Researcher: A glutamate on one strand of the target offers a binder both its backbone and its charge. The target is large ribosomal subunit protein bL19 from Thermosipho melanesiensis: MSMDNLIRIIEKDQVKEVPEFRPGDTVRVYVKFKEGNKERTQAFEGIVISLRGSGVGKTFTVRRIGANGIGVERIFPLYAPIIEKIEVVRRGKVRRAKLYYLRNIRGKVKIKERR

The starting design is a 94-residue minibinder: ELSPDDIIVLATIKLLKEKGLDPKDYRLILNYDYSDGDYPGYYPGYKYIAVLEKEEETEDGYNFYFTLYAVDIDHPDDEDKKKSQKVNVRVRKR

Backbone model:
């Protein structure tokens, strides 16, 4: 009995050029959406607090302050098709790979700019 | 003007307050489900409505599952009001 070996050619662009960025950088992530037959983008801007994983499964977490001063985070797959582009808005100087301590800060985050 | 993120965050804050919780003790992690069709972005002249579909209590917070609708105020029965997006919000202690 032959196994059902369906080879499906996926015409998705799974790998895009992504700028180099690190935890502590401020990035603006442009996410695609549809408006009728048009494709538009919407941005999520904040500080990168974590990068996780490797290869095509690599993710990054962006944190911003939202309504009423509440911390808001999004986790993005680095190569997600819905990401139009990622802009590095500000390069931050940090000493840690994970910036979860920012969750406990109740004022303006002070991260020195690098280069 | 309020973004789709802002609408979801405000809806979540309302739910936490109704539970007697201080939203400032929590962080919100927003996860949009982009696997299905149209995503309601910013549409001038539209009102955004977050409808809670399901909630789960977790060890350190909540998961809230919303459908976010974009509704044309002047034409509420228009086909454009079918634009929707599923969004889950993980609510976790800071």
């Amino acid at each position: 009995m032959s196994m059902d070996n369906l080879i499906r050619i996926i015409e998705k662009d799974q790998v895009k050029e992504v700028p180099e960025f690190r935890p502590g950088d401020t990035v603006r992530v442009y996410v695609k959406f549809k408006e009728g037959n048009k494709e538009r983008t919407q941005a999520f801007e904040g500080i990168v607090i974590s990068l996780r994983g490797s290869g095509v499964g690599k993710t990054f977490t962006v944190r911003r302050i939202g309504a009423n001063g509440i911390g808001v985070e999004r986790i993005f797959p680095l190569y997600a098709p819905i990401i139009e582009k990622i802009e590095v808005v500000r390069r931050g100087k940090v000493r840690r790979a994970k910036l979860y301590y920012l969750r406990n800060i109740r004022g303006k985050v002070k991260i020195k700019e690098r280069r | 003007e309020l973004s789709p993120d802002d609408i979801i965050v405000l809806a979540t804050i309302k739910l936490l307050k109704e539970k007697g919780l201080d939203p400032k003790d929590y962080r919100l992690i927003l996860n949009y489900d982009y696997s299905d069709g149209d995503y309601p972005g910013y549409y001038p002249g539209y009102k955004y409505i977050a409808v809670l579909e399901k909630e789960e209590e977790t060890e350190d917070g909540y998961n809230f599952y919303f459908t976010l609708y974009a509704v044309d105020i002047d034409h509420p029965d228009d086909e454009d009001k079918k634009k929707s997006q599923k969004v889950n919000v993980r609510v976790r202690k800071r």

Modeller: That is target Glu73, which pairs backbones with binder Leu28 and Leu30 and forms a salt bridge with binder Arg27. All structures and binding changes here are computed, not measured. Residues belong to the binder unless marked as the target's.

Researcher: Is complex formation favoured or disfavoured by L15Q/K24N/D72S?

Modeller: Slightly favoured, in prediction, making this the running best. Loop residue Lys24 rests against target Ile70, whereas the shorter Asn24 only grazes it. The other two positions make no lasting contact, and although Tyr42 now meets target Gln42, the cause is unclear.

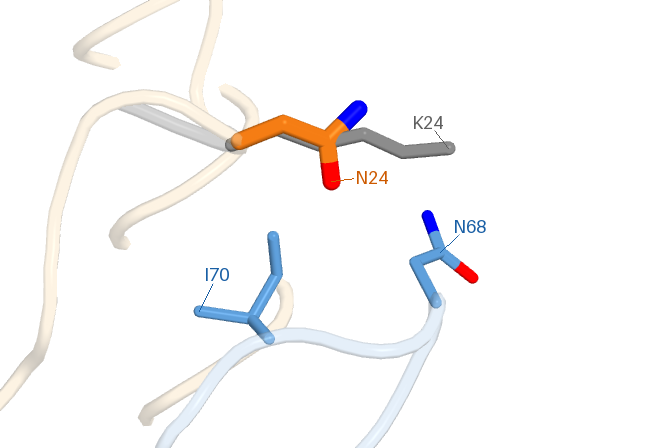
K24N beside target Asn68 and Ile70, with the old side chain gray, the new one orange and target residues blue. Only one of the repeated predictions is pictured each time, with dashes for its possible hydrogen bonds; the text counts only contacts that most of the models share.

Researcher: Would one anticipate Y42W/R94E to bind less well than the running best?

Modeller: Yes, far weaker binding is anticipated. Trp42 trades target Gln42 for target Phe33. Terminal Glu94 pairs with target Arg63 but gives up arginine's hydrogen bond to the target Arg103 backbone. Leu10, Ile13 and Leu30 also lose packing, which may outweigh the better charge match.

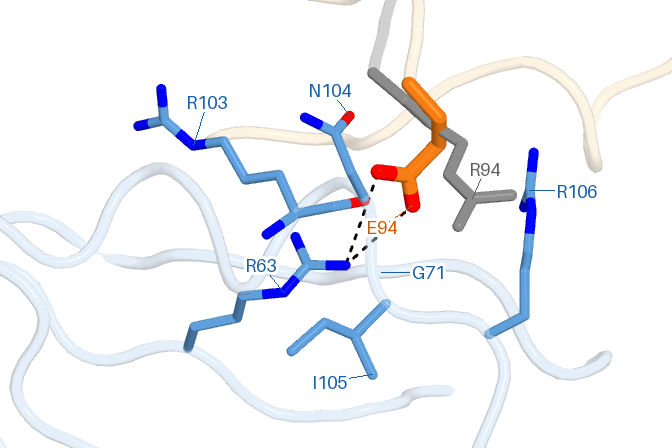
R94E near target Arg63, Arg103 and Arg106.

Researcher: Can S3D/Y43L be regarded as beneficial for engaging the target?

Modeller: Yes, a slight benefit is predicted, and both are kept. Position 3 still just brushes target Gln42. Loop residue Tyr43 lies against target Glu35, while Leu43 also reaches target Phe33 and Arg40, perhaps because leucine fits better beside the aromatic ring.

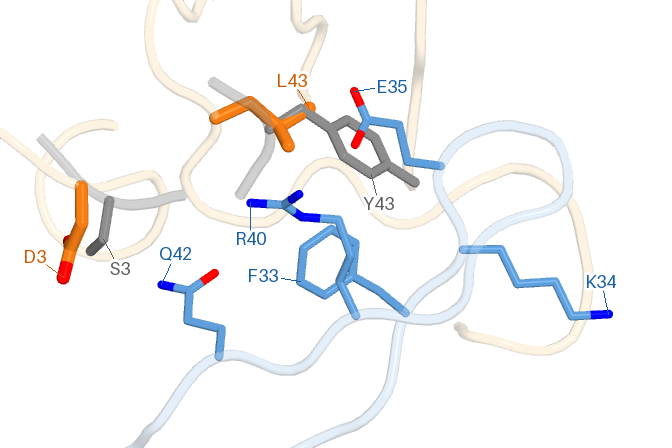
Y43L and S3D with target Phe33, Glu35, Arg40 and Gln42.

Researcher: Would P4I/R27D outcompete the running best?

Modeller: No, it is predicted to lose heavily. Position 4 stays peripheral. On the first strand, Asp27 gains salt bridges to target Arg63 and Arg103, but puts a negative charge beside target Glu73, arginine's former partner. Repulsion may unsettle the strand, where Ile29 loses target Ile75.

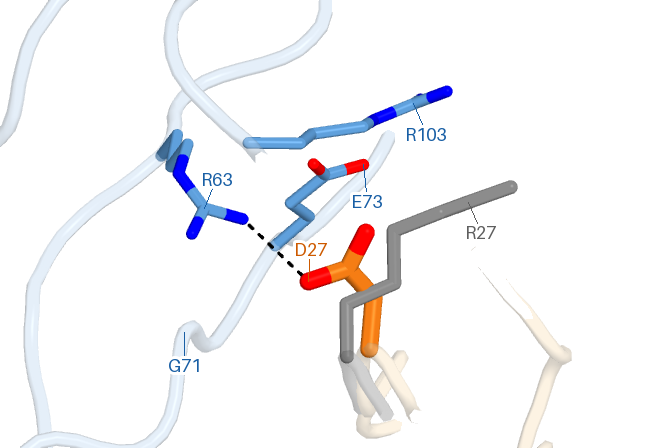
R27D among target Arg63, Glu73 and Arg103.

Researcher: Does A50P/D80S outperform the running best at binding?

Modeller: Yes, it does in the prediction, and takes its place. Neither position, in the second strand or a loop, holds the target before or after, so contacts don't explain the gain.

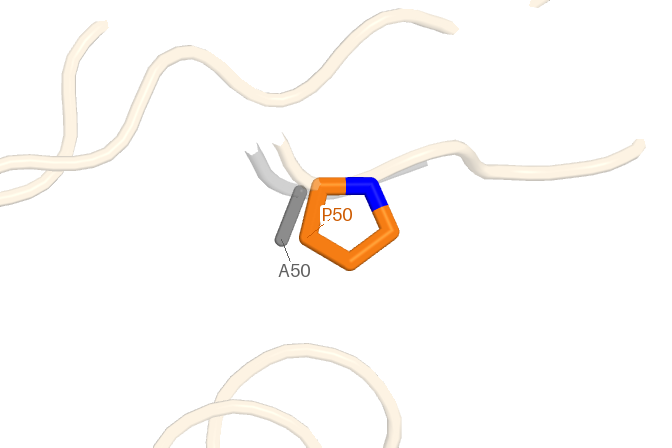
A50P, with no target residue close enough to draw.

Researcher: How does D3E/N24K/G41D stack up?

Modeller: Far behind in predicted binding. Glu3 hydrogen-bonds to target Gln42, Lys24 regains target Ile70, and Asp41 forms a salt bridge with target Arg74. Yet the binder shifts, breaking contacts with target Arg64 and Ala67 and Tyr42's backbone hydrogen bond to target Gln42. The loop may need glycine's flexibility, though this step doesn't isolate it.

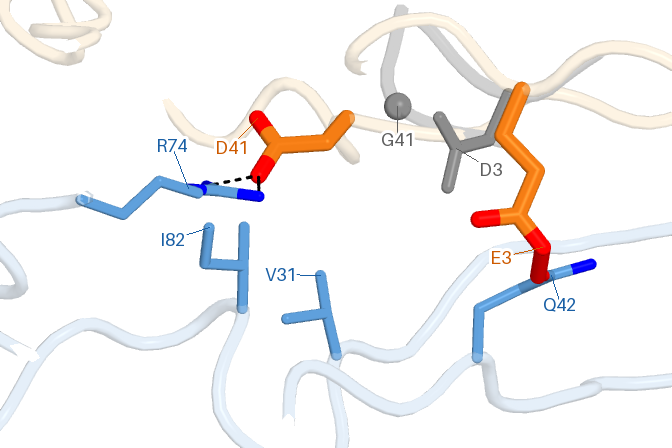
G41D and D3E near target Val31, Gln42 and Arg74, with the old binder laid onto the new pose.

Researcher: Does I29H/G37Y favour or disfavour the complex?

Modeller: It is predicted to disfavour it strongly. Loop residue Tyr37 adds packing against target Lys32, Lys34 and Ile82. However, His29 lacks isoleucine's hydrophobic contact with target Ile75, and Arg27's bridge to target Glu73 breaks. Loop gains apparently cannot repay strand losses.

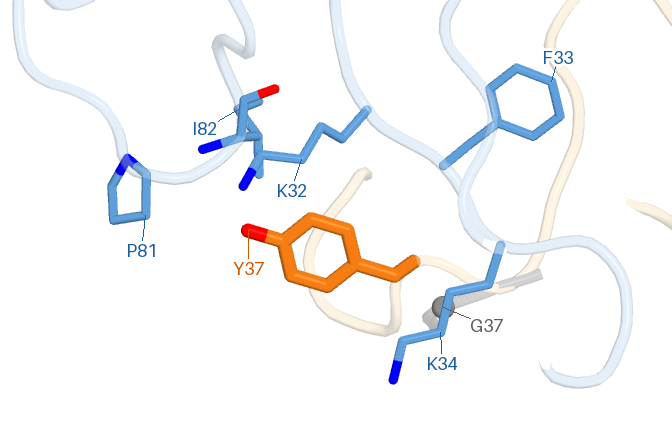
G37Y beside target Lys32, Lys34 and Ile82.

Researcher: Would one anticipate weaker binding from D6E/L43Y?

Modeller: Yes, weaker binding is expected. In the first helix, Glu6 keeps the salt bridge to target Arg64 but swaps packing against target Ala67 for a hydrogen bond. Tyr43 bonds to the target Lys34 backbone, while Tyr42 loses its bond to target Gln42. This fits a preference for Leu43 without proving it.

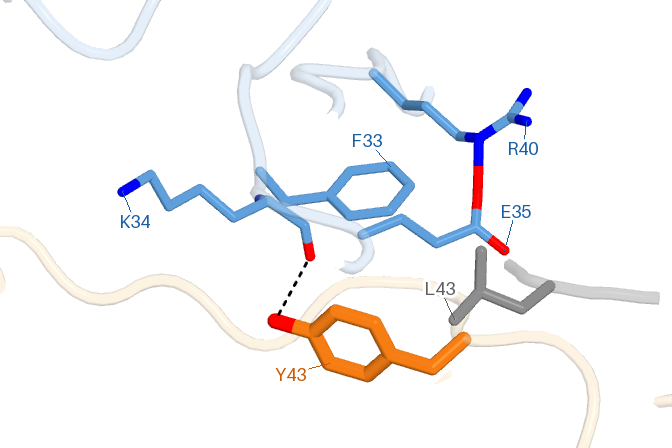
L43Y with target Phe33, Lys34 and Glu35.

Researcher: Can R27D/G41D be considered beneficial?

Modeller: No, it is predicted to be severely detrimental. The binder cannot be placed reliably, so its new contacts are unknown. Both mutations appeared in earlier losing steps, and removing the partner of target Glu73 plausibly contributes.

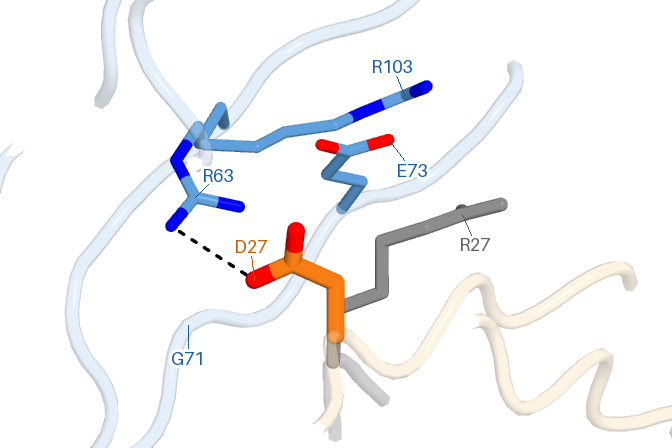
R27D with target Arg63, Gly71, Glu73 and Arg103.

Researcher: Would E1G/D36S outcompete the running best?

Modeller: Plausibly, by a slight predicted margin, and both carry forward. Two acidic loop side chains go, but neither position touches the target steadily in either form, leaving the gain unexplained.

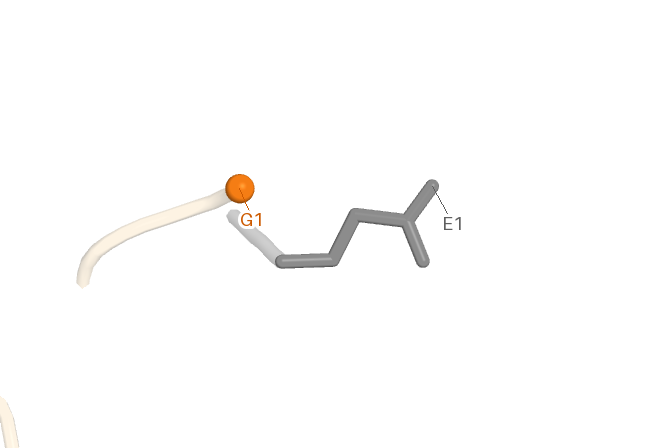
E1G, with no target residue near enough to show.

Researcher: Does L28R/P40W outperform the running best?

Modeller: No, it is modelled to underperform. Leu28 lies against target Ile70 and pairs backbones with target Gly71 and Glu73; Arg28 only skims them, suggesting that a charge suits this hydrophobic spot poorly. Trp40, like proline, hardly reaches target Phe33.

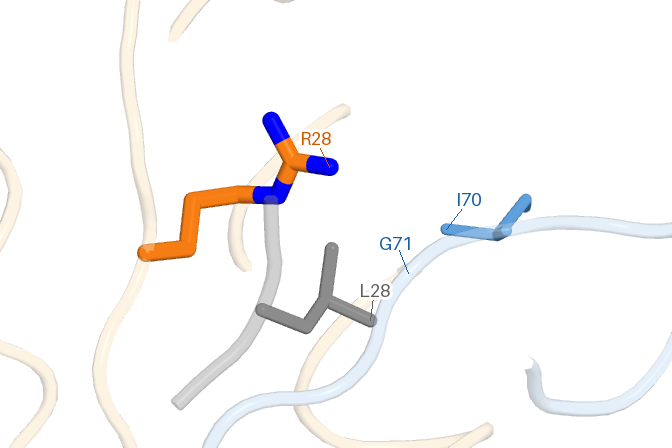
L28R beside target Ile70 and Gly71.

Researcher: How does D3S/Y39F stack up against the running best?

Modeller: Behind it, as predicted. Position 3 remains marginal. Without its hydroxyl, loop residue 39 loosens against target Phe33, and Arg94 loses its bond to the target Arg103 backbone. Either might matter, despite new contacts from Asp38 and Pro40.

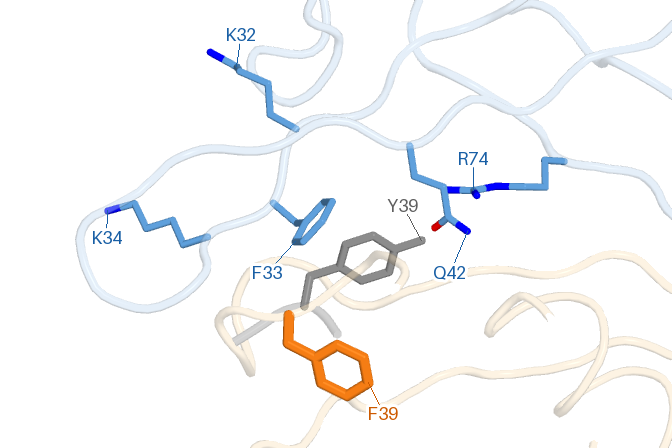
Y39F near target Phe33 and Lys34.

Researcher: Is complex formation favoured or disfavoured by I7Y/Q85V?

Modeller: Favoured, by prediction, and this becomes the running best. Neither position, in the first helix or fourth strand, engages the target, so the effect may be indirect. Val9 gains target Ala67 and Lys83 bonds to the target Lys34 backbone, while Tyr39 leaves target Phe33.

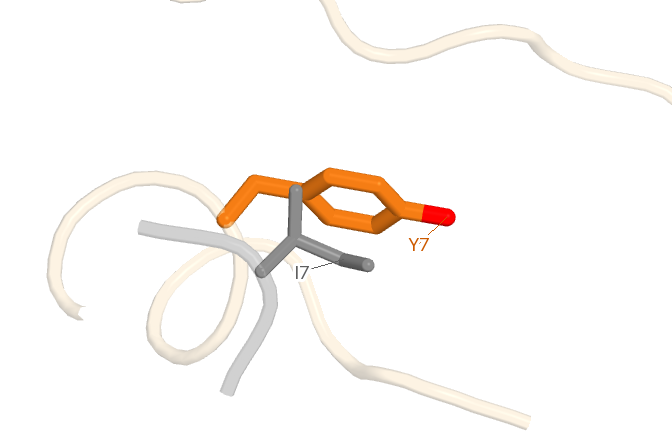
I7Y, with no target residue within drawing range.

Researcher: Would one expect L28E/L30N to bind less well?

Modeller: Yes, far weaker binding is expected, with no dependable bound arrangement. The leucines cover target Ile70 and Val72 while their backbones pair with the target strand. Polar replacements probably remove the hydrophobic support for that pairing.

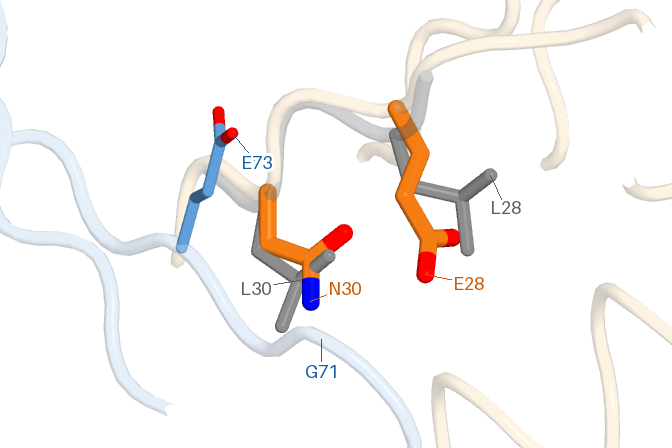
L28E and L30N by target Gly71 and Glu73, with the old binder laid onto the new pose.

Researcher: Is V9M/P40I beneficial for engagement?

Modeller: No, it is predicted to be inconsequential and isn't kept. Met9 retains target Val72 and trades target Ala67 for target Gly66 and Ile70. Ile40 settles against target Val31, Lys32 and Phe33. Leu10 and Leu28 lose packing, though, so the changes may cancel.

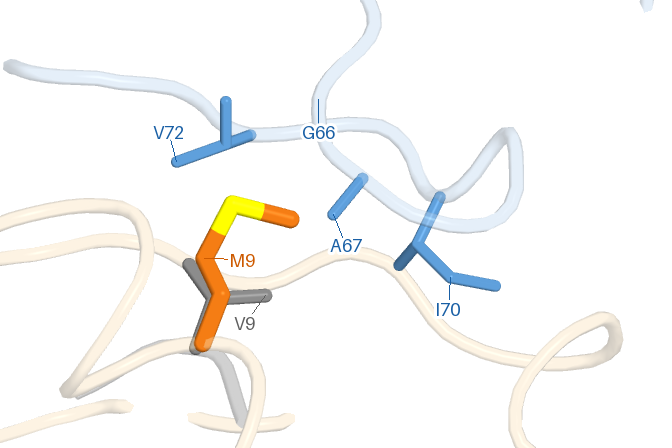
V9M among target Gly66, Ala67, Ile70 and Val72.

Researcher: Would Q15K/R27D outcompete the running best?

Modeller: No, the prediction has it losing by far. Position 15 stays off the interface. Asp27 bridges to target Arg63 but again faces target Glu73, and the first helix loses contacts with target Ala67 and Asn68. Every variant carrying R27D fares badly, implicating it although it never appears alone.

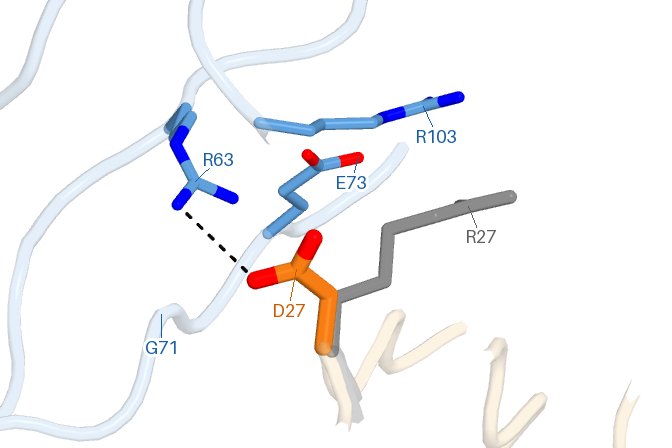
R27D beside target Arg63, Glu73 and Arg103.

Researcher: Does N24K/E53D outperform the running best?

Modeller: No, they are predicted to perform alike, so the running best stands. Lys24 reaches target Ile70 and the target Asn68 backbone, which asparagine only grazes, while position 53 makes no steady contact. Val9 and Arg94 lose some packing, possibly offsetting that.

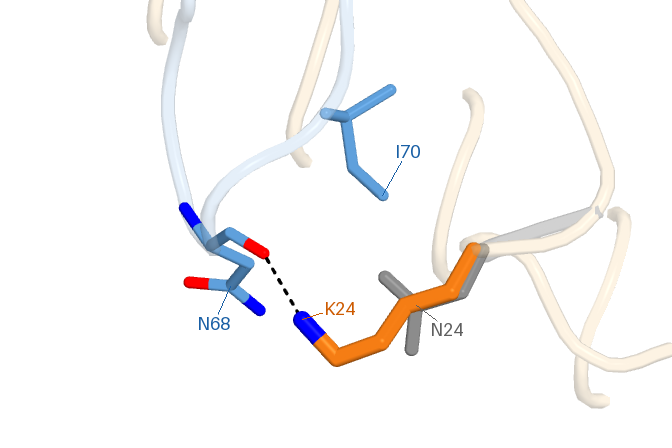
N24K with target Asn68 and Ile70.

Researcher: Which design is best overall?

Modeller: The one combining L15Q/K24N/D72S, S3D/Y43L, A50P/D80S, E1G/D36S and I7Y/Q85V: GLDPDDYIVLATIKQLKEKGLDPNDYRLILNYDYSSGDYPGYLPGYKYIPVLEKEEETEDGYNFYFTLYAVSIDHPDDESKKKSVKVNVRVRKR

Its interface is modelled confidently, and its predicted binding is far better than the starting design's.

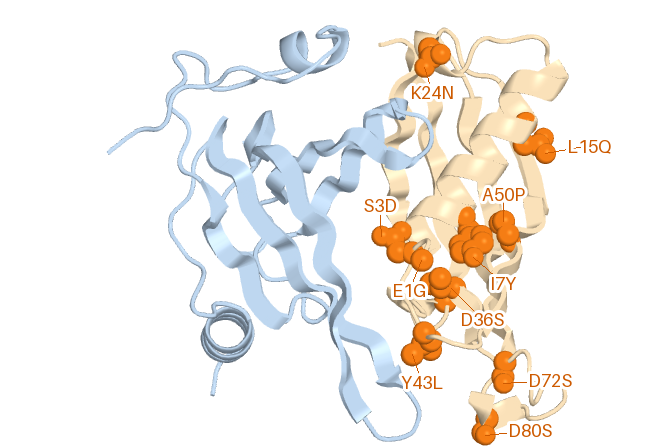
The final complex, target pale blue and binder pale orange, with side chains that differ from the start as orange spheres.

Researcher: What does this target want from a binder?

Modeller: The predictions favour a strand paired with target Gly71 and Glu73, carrying Arg27 for the salt bridge and hydrophobic Leu28, Ile29 and Leu30 against target Ile70, Ile75 and Val72. Alongside, helix residues Val9, Leu10 and Ile13 supply nonpolar packing, and acidic Asp5 meets target Arg74, as do Tyr32 and Tyr34. In the loops, they lean toward Tyr39, Gly41, Leu43 and Arg94.

They disfavour aspartate at 27, polar replacements from 28 to 30, and extra contacts bought by disturbing that core. Most retained mutations lie outside the interface, and all arrived in groups, so none earns individual credit.